A Nanobody on the Helical Surface of Cx9C Motif-Containing Protein 4

The target is Cx9C motif-containing protein 4, mitochondrial, from Helotiales; the sequence shown may be one domain of it.

Target sequence: MLKRQRIQACLGKNSYQESKCQAQIDALYECCNSFYARNGDEAKSVCCPQASLLRLKMKQRAEESSKR

The binder is a nanobody, a single antibody domain that reaches its target mainly through three loops, CDR1, CDR2 and CDR3.

Starting binder: QVQLVESGGGLVQAGGSLRLSCAASGADIDISLMTWFRQAPGKEREFVAAVLPPFNIITYLPSVKGRFTISRDNAKNTVYLQMSSLKPEDTAVYYCGGDFYNLLRGLRLSRYWGQGTQVTVSS

Predicted structure:
Amino acid sequence: MLKRQRIQACLGKNSYQESKCQAQIDALYECCNSFYARNGDEAKSVCCPQASLLRLKMKQRAEESSKR
Amino acid sequence: QVQLVESGGGLVQAGGSLRLSCAASGADIDISLMTWFRQAPGKEREFVAAVLPPFNIITYLPSVKGRFTISRDNAKNTVYLQMSSLKPEDTAVYYCGGDFYNLLRGLRLSRYWGQGTQVTVSS
């Protein structure tokens, strides 16, 4: 909840430029990843996508950032 | 090369509906902020809507909330803006924006824009 609001606030402050809000976005990915590590993949949170989707997107995002 | 192509604009009567499309190529919309902005003649470019996957964090310009819906079709790598209850003040060129990594710029996110699609709402 709070991390979603931080992302929305950061985007609004920065003319919706994702590149200026990476720390806030990363924090939400880590928060959701930790939630599933602690509670198991069958757990539910209104702030997180399903665990398999979260991990797929984390992998895609890491691959996109490592392209050189 | 990353490319964004808008379509679906046109002339419509007040109260009508249009669906704008933004087809992306050379990048994946599934992990990046996708936005719609608009620009009316003589005015500055104005934020309309944004979606951040996979969390589906969606934000709308207050004046379009409840009338416009941003959505995605990941299989087609396409973002939509469904516009309903259109008003003459919605008349503008609508631009799709996306933040994608660009290998030519050292793996930093870059904002890409489409060419724009004209929406004209007559009273």

Every structure and every verdict on binding here comes from computation, not from an experiment. Residues are numbered sequentially along each chain, so antibody numbering schemes do not apply. Mutations are always in the binder. Each mutant is compared with the current lead, the design with the best predicted binding so far.

The site is mostly helical, with a few loop residues at its edges. In the starting model, CDR2 supplies a greasy patch: binder F55 and P54 lie against target Y29, P49 and L54 or L53, while binder I57 meets target R4, I7 and Q8. Binder L33, F47, A50 and T59 surround target Y16. Binder D30 pairs with target K57, and CDR3 runs past target E18 towards the charged stretch around E64 and K67.

The first mutant carries R to E at position 108, in CDR3. The arginine has no steady contact with the target. When glutamate is introduced into the current lead, predicted binding holds steady, and the lead is unchanged. E108 finds no steady contact either. Elsewhere, binder D28 gains a salt bridge with target K57 and the backbone of binder I58 a hydrogen bond to target Q8, while binder I31 and L109 lose contacts with target E64 and Q22. A side chain free of the target probably matters little, even when its charge is reversed.

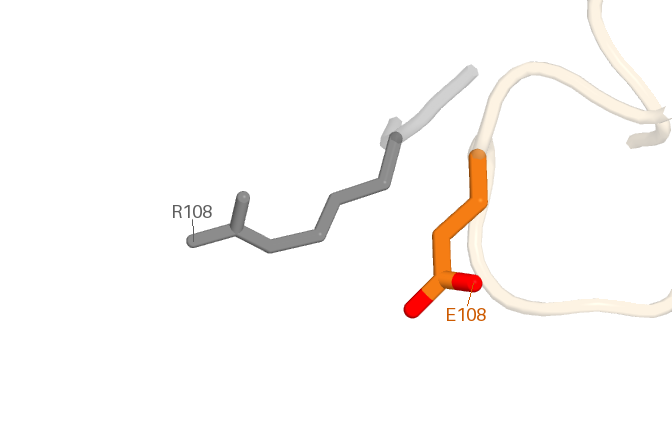
Binder R to E at position 108, with the old side chain in gray and the new one in orange; no target residue, which would be blue, is close enough to be drawn. Dashes in these pictures mark polar contacts in a single prediction; a bond that most other predictions lack is treated as absent in the text.

The next mutant has F to W at position 55, in CDR2. The phenylalanine packs against target L28, Y29, P49 and L54, and its backbone hydrogen-bonds to target R4. F to W at position 55, predicted call: far worse. The lead stays. The model gives no reliable placement for W55, so its contacts cannot be read. Tryptophan is also aromatic but larger, and may be too big for this spot.

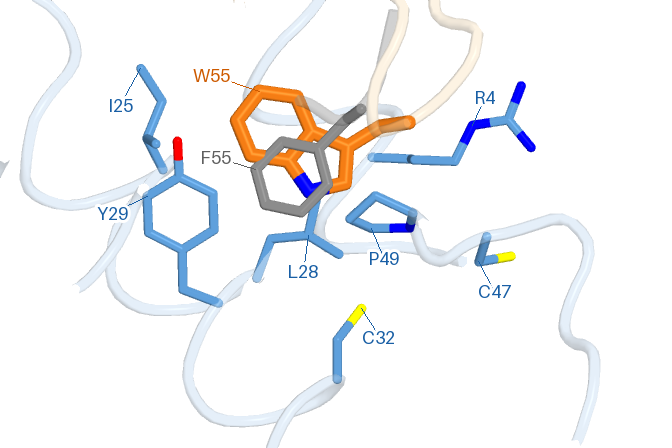
Binder F to W at position 55, near target R4, L28, Y29 and P49.

Two mutations come together in the following mutant: A to Y at position 50, in CDR2, and D to I at position 99, in CDR3. A50 packs on target Y16. D99 hydrogen-bonds to the backbone of target E18 and packs on that residue, although the two acids carry the same charge. The double mutant looks like a far worse binder than the current lead, by prediction, and is dropped. Neither new side chain is placed with confidence. Tyrosine's bulk and isoleucine's inability to hydrogen-bond are both possible causes, and this pair cannot separate them.

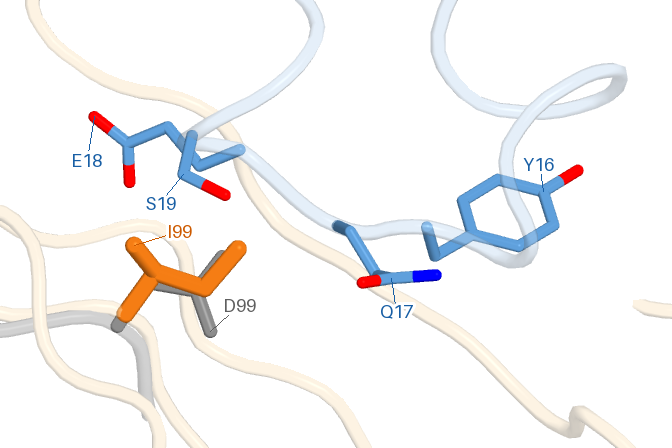
Binder D to I at position 99, laid onto the earlier design's pose, near target Y16, Q17, E18 and S19.

Position 50 is then changed alone, A to E, again replacing the small alanine beside target Y16. In the presence of E50, predicted binding appears severely diminished, and the lead stands. The glutamate has no dependable position in the model. Like tyrosine, it is much larger than alanine, so limited room beside Y16 is a reasonable inference.

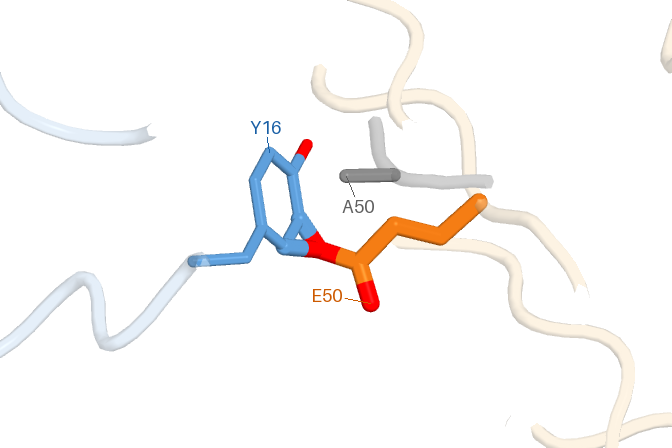
Binder A to E at position 50, near target Y16.

In CDR3, L to T at position 109 replaces a leucine that packs on target E18, S19 and Q22. With T109 in place, the binder is predicted to match the current lead, which is kept. The threonine touches only target S19. The backbone of binder I58 gains a hydrogen bond to target Q8, and binder L107 loses its contact with target R68. Leucine's neighbors here are all polar, which may be why a smaller, more polar side chain costs so little.

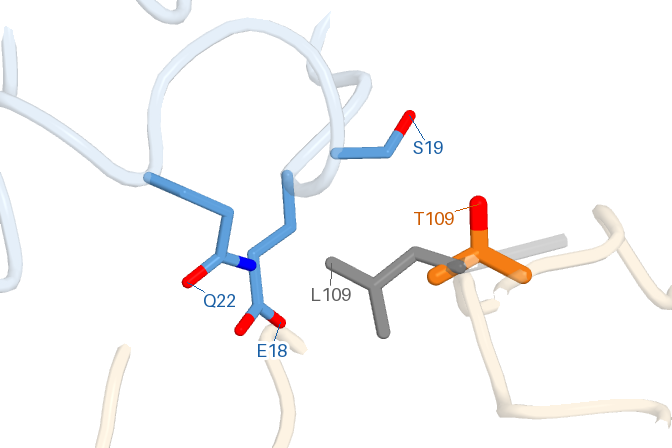
Binder L to T at position 109, near target E18, S19 and Q22.

A triple mutant combines D to P at position 30, F to V at position 55 and D to E at position 99. D30 packs on target K57 and forms a salt bridge with it; F55 and D99 have the roles already described. When the three are introduced into the current lead, predicted binding declines, and the lead remains. None of the new side chains is confidently placed. Proline cannot replace aspartate's charge, and valine is smaller than phenylalanine, but the blame cannot be divided.

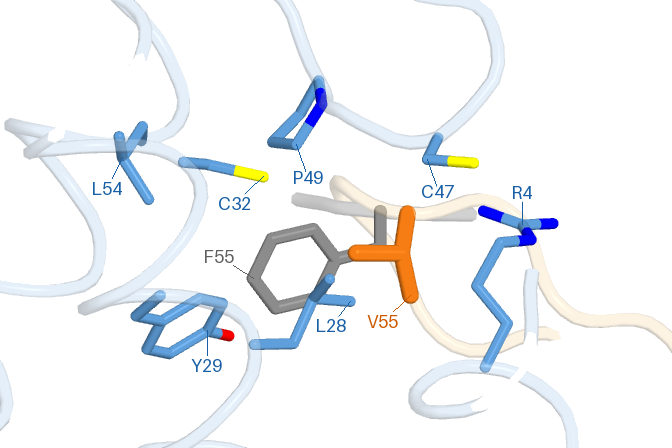
Binder F to V at position 55, near target R4, L28, Y29, P49 and L54.

Another triple mutant has L to V at position 52, Y to F at position 101 and L to M at position 107. L52 packs on target I25, Y101 on target E64 and S65, and L107 on target S65, S66, K67 and R68. The three together, predicted call: far worse. The lead is retained. The model is unsure of all three replacements. Each is a modest change in chemistry, and the contacts do not explain so large a drop.

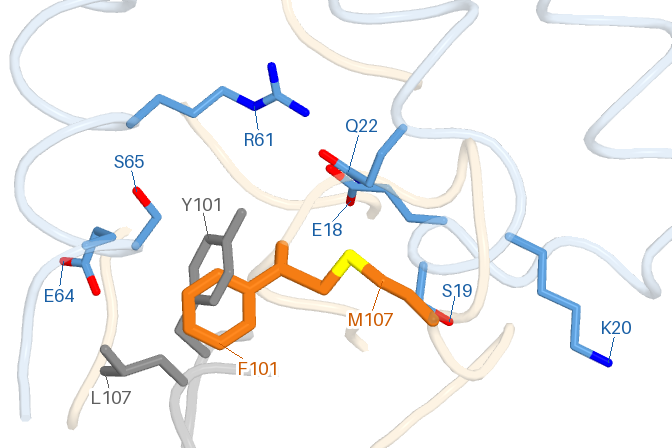
Binder Y to F at position 101 and L to M at position 107, laid onto the earlier design's pose, near target Q22, R61, E64 and S65.

Two arginines enter next, L to R at position 33 and T to R at position 59. L33 packs on target L11, Y16 and E18, and its backbone hydrogen-bonds to E18; T59 packs on target Y16. This variant looks like a far worse binder than the current lead in the computed ranking, and goes no further. Neither arginine settles into a trustworthy pose. Placing a charge where leucine packed against L11 and Y16 is a plausible cost, though the share of each mutation is unknown.

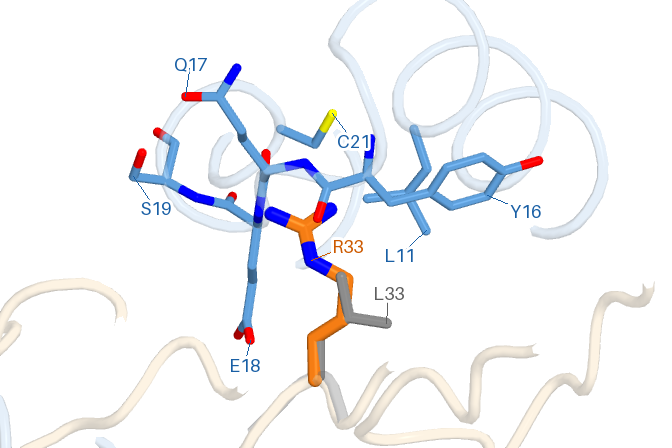
Binder L to R at position 33, laid onto the earlier design's pose, near target L11, Y16 and E18.

The next mutant joins P to T at position 54, F to N at position 55 and R to N at position 111. P54 packs on target Y29, P49, L53 and K57, beside F55; R111 packs on target Q17 and hydrogen-bonds to the backbone of target Y16. In the presence of all three, predicted binding appears greatly diminished, and the lead holds its place. The new contacts cannot be read with confidence. Two polar residues replacing neighboring hydrophobic ones may weaken the greasy patch, but the trio does not show which change matters most.

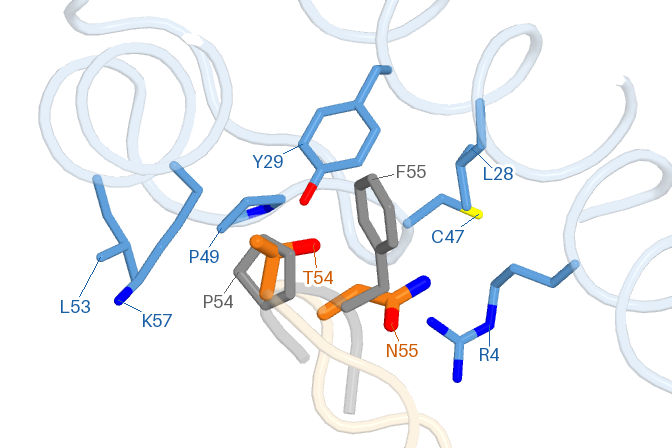
Binder P to T at position 54 and F to N at position 55, laid onto the earlier design's pose, near target Y29, P49, L53 and K57.

L to T at position 33, F to L at position 55 and I to L at position 57 are then tried together, all at positions that pack on the target. With these in place, the binder is predicted to underperform the current lead by a wide margin, so the lead is kept. All three side chains lack a dependable pose. Threonine is smaller and more polar than leucine, and leucine lacks phenylalanine's ring; either could contribute.

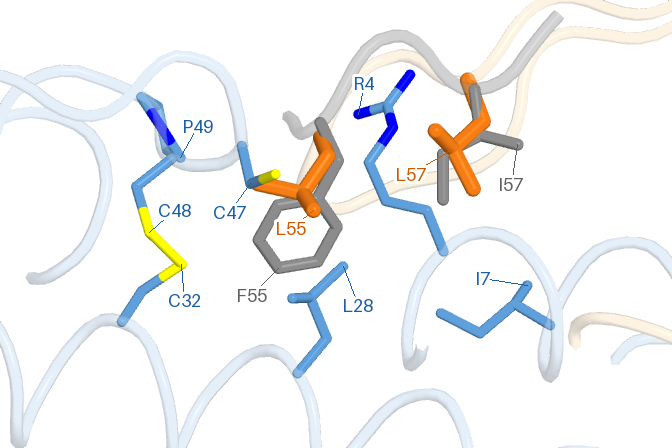
Binder F to L at position 55 and I to L at position 57, laid onto the earlier design's pose, near target R4, I7, L28 and P49.

F to N at position 55 now appears alone, taking the place of the phenylalanine set against target L28, Y29, P49 and L54. When it is introduced into the current lead, predicted binding declines sharply, and the lead is unchanged. N55 has no reliable placement. A small polar side chain is probably a poor substitute for an aromatic ring among these largely hydrophobic neighbors.

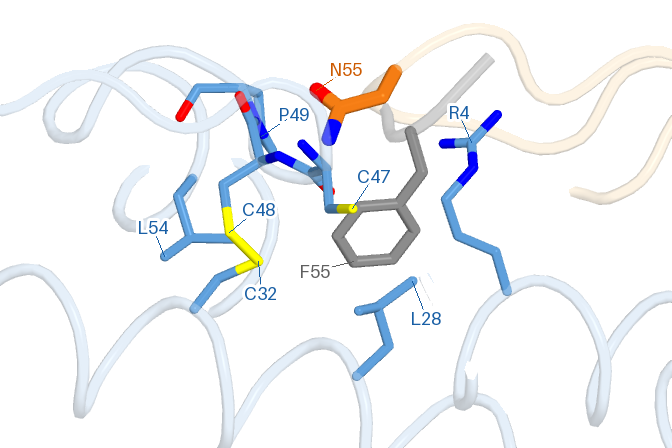
Binder F to N at position 55, laid onto the earlier design's pose, near target R4, L28, P49 and L54.

The next triple mutant carries D to H at position 30, T to Y at position 59 and L to F at position 103. D30 pairs with target K57, T59 packs on target Y16, and L103 packs on target K67. The combination, predicted call: far worse. It is set aside. The model cannot place the new side chains securely. Histidine lacks the negative charge that pairs with K57, a likely loss, but the other two changes may matter as much.

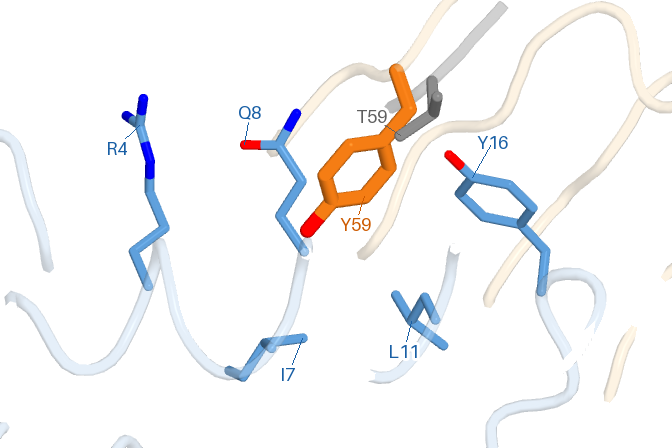
Binder T to Y at position 59, near target R4, I7, Q8, L11 and Y16.

P to W at position 53, in CDR2, changes a proline that only grazes target Y29. The W53 variant looks like a far better binder than the current lead, again by prediction, and becomes the new lead. The tryptophan packs on target L53. Binder S32 gains a hydrogen bond to target E18, and binder T35 and F37 now pack on target Y16. Binder D30 keeps its salt bridge with target K57 but no longer packs on it, and binder I31 leaves target Q60 and E64. The large aromatic surface against a leucine probably helps.

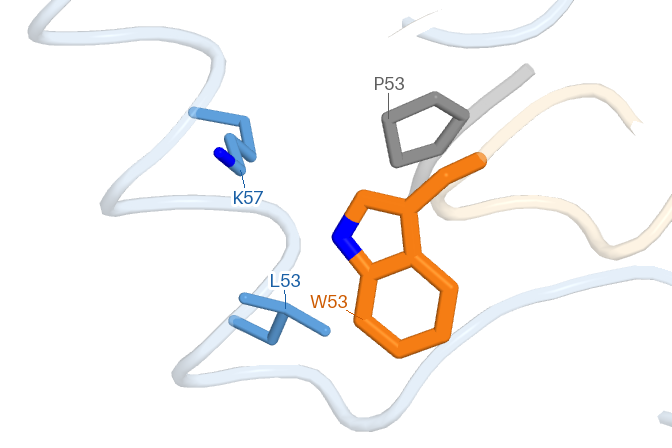
Binder P to W at position 53, near target L53 and K57.

On this new lead, D to S at position 30 is paired with R to E at position 108. D30 still forms its salt bridge with target K57, and R108 still has no steady contact. In the presence of both, predicted binding appears severely diminished, and the W53 design remains the lead. S30 keeps a hydrogen bond to K57, and E108 touches nothing steadily. Binder D28 gains a salt bridge with K57, binder I31 packs on K57, and the backbone of binder L33 hydrogen-bonds to target E18; the contacts of binder S32, T35 and F37 gained with W53 disappear. Losing the charge at position 30 may hurt, yet D28 supplies another, so the contacts explain the drop only in part.

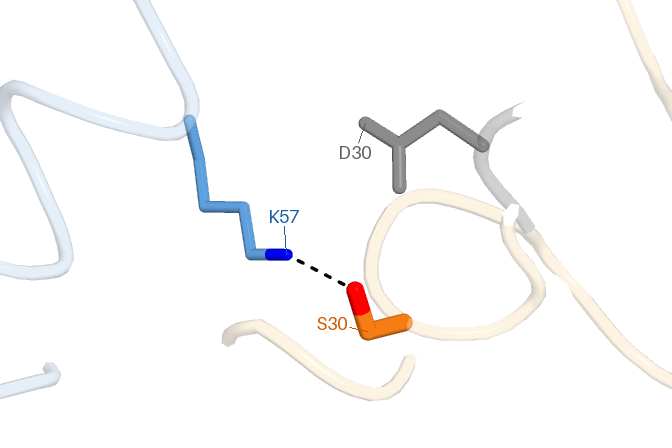
Binder D to S at position 30, with the old binder laid onto the new pose, near target K57.

Two CDR3 mutations follow: Y to R at position 101 and L to N at position 107. In the current lead, Y101 makes only marginal contact with target E18 and R61, and L107 with target Q60 and E64. With both in place, the binder is predicted to outperform the current lead, and it takes over as lead. R101 forms a salt bridge with target E64 and a hydrogen bond to target Q22, despite lying near the like-charged target R61. N107 packs on target Q60, hydrogen-bonds to its backbone, and hydrogen-bonds to target E63. Polar side chains probably suit this polar, charged stretch better, though the pair does not show how much each adds.

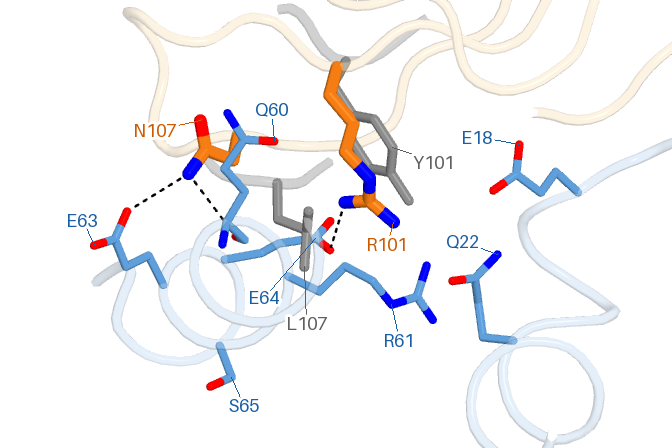
Binder Y to R at position 101 and L to N at position 107, near target Q22, Q60, R61, E63 and E64.

A further mutant combines I to P at position 31, S to T at position 32 and D to S at position 99. I31 now has no steady contact, S32 hydrogen-bonds to target E18, and D99 still hydrogen-bonds to the backbone of E18 while packing close to its like charge. When the three are introduced into the current lead, predicted binding improves, and they are carried forward. P31 remains without steady contact, T32 keeps the hydrogen bond to E18, and S99 keeps the packing but not the hydrogen bond. Binder R111 adds a hydrogen bond to the backbone of target S15. Removing a negative charge beside E18 is a plausible benefit, but the three mutations are not separated.

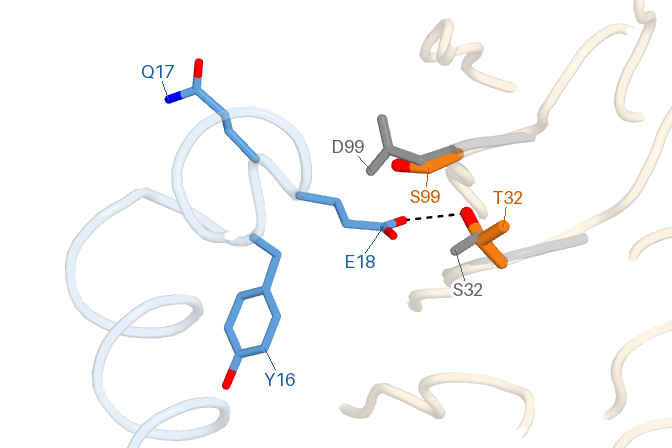
Binder S to T at position 32 and D to S at position 99, near target Y16, Q17 and E18.

This design is the overall best, with far better predicted binding than the starting binder. It carries P31, T32, W53, S99, R101 and N107.

Final binder: QVQLVESGGGLVQAGGSLRLSCAASGADIDPTLMTWFRQAPGKEREFVAAVLWPFNIITYLPSVKGRFTISRDNAKNTVYLQMSSLKPEDTAVYYCGGSFRNLLRGNRLSRYWGQGTQVTVSS

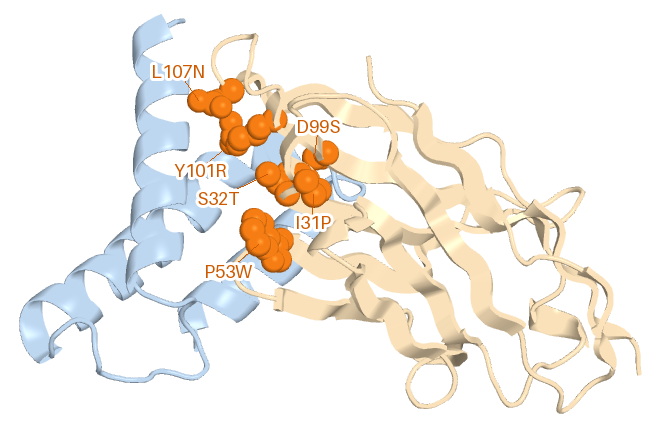
The whole final complex, with the target in pale blue, the binder in pale orange and the side chains that differ from the start as orange spheres.

What does this target want from a binder? The predictions favor a hydrophobic CDR2 centered on F55, set against target L28, Y29, P49 and L54. Tryptophan and asparagine each fail there alone, and valine and leucine fare poorly in combinations, so phenylalanine is best left in place. Tryptophan at position 53, against target L53, has the clearest support of any gain, because it was tested alone. P54 and I57 appear to belong to the same patch, though they were changed only alongside other residues.

Around target Y16, the predictions favor a small residue at position 50, where both larger side chains tried do badly. Leucine at 33 and threonine at 59 also seem worth keeping, with less certainty. Near target K57, an acid at position 30 looks preferable to proline, histidine or serine, although none of these was tested by itself.

In CDR3, polar side chains appear to suit the target's stretch from Q60 to E64: arginine at 101 to pair with E64, and asparagine at 107 for Q60 and E63. Beside target E18, serine at 99 is compatible with better predicted binding and avoids placing like charges together, but its own contribution is unproven. Positions 108 and 109 look tolerant in the starting design, so they are less promising places to seek large gains. The main things to avoid are bulk at position 50, polar replacements at 55, and the loss of the acid at 30.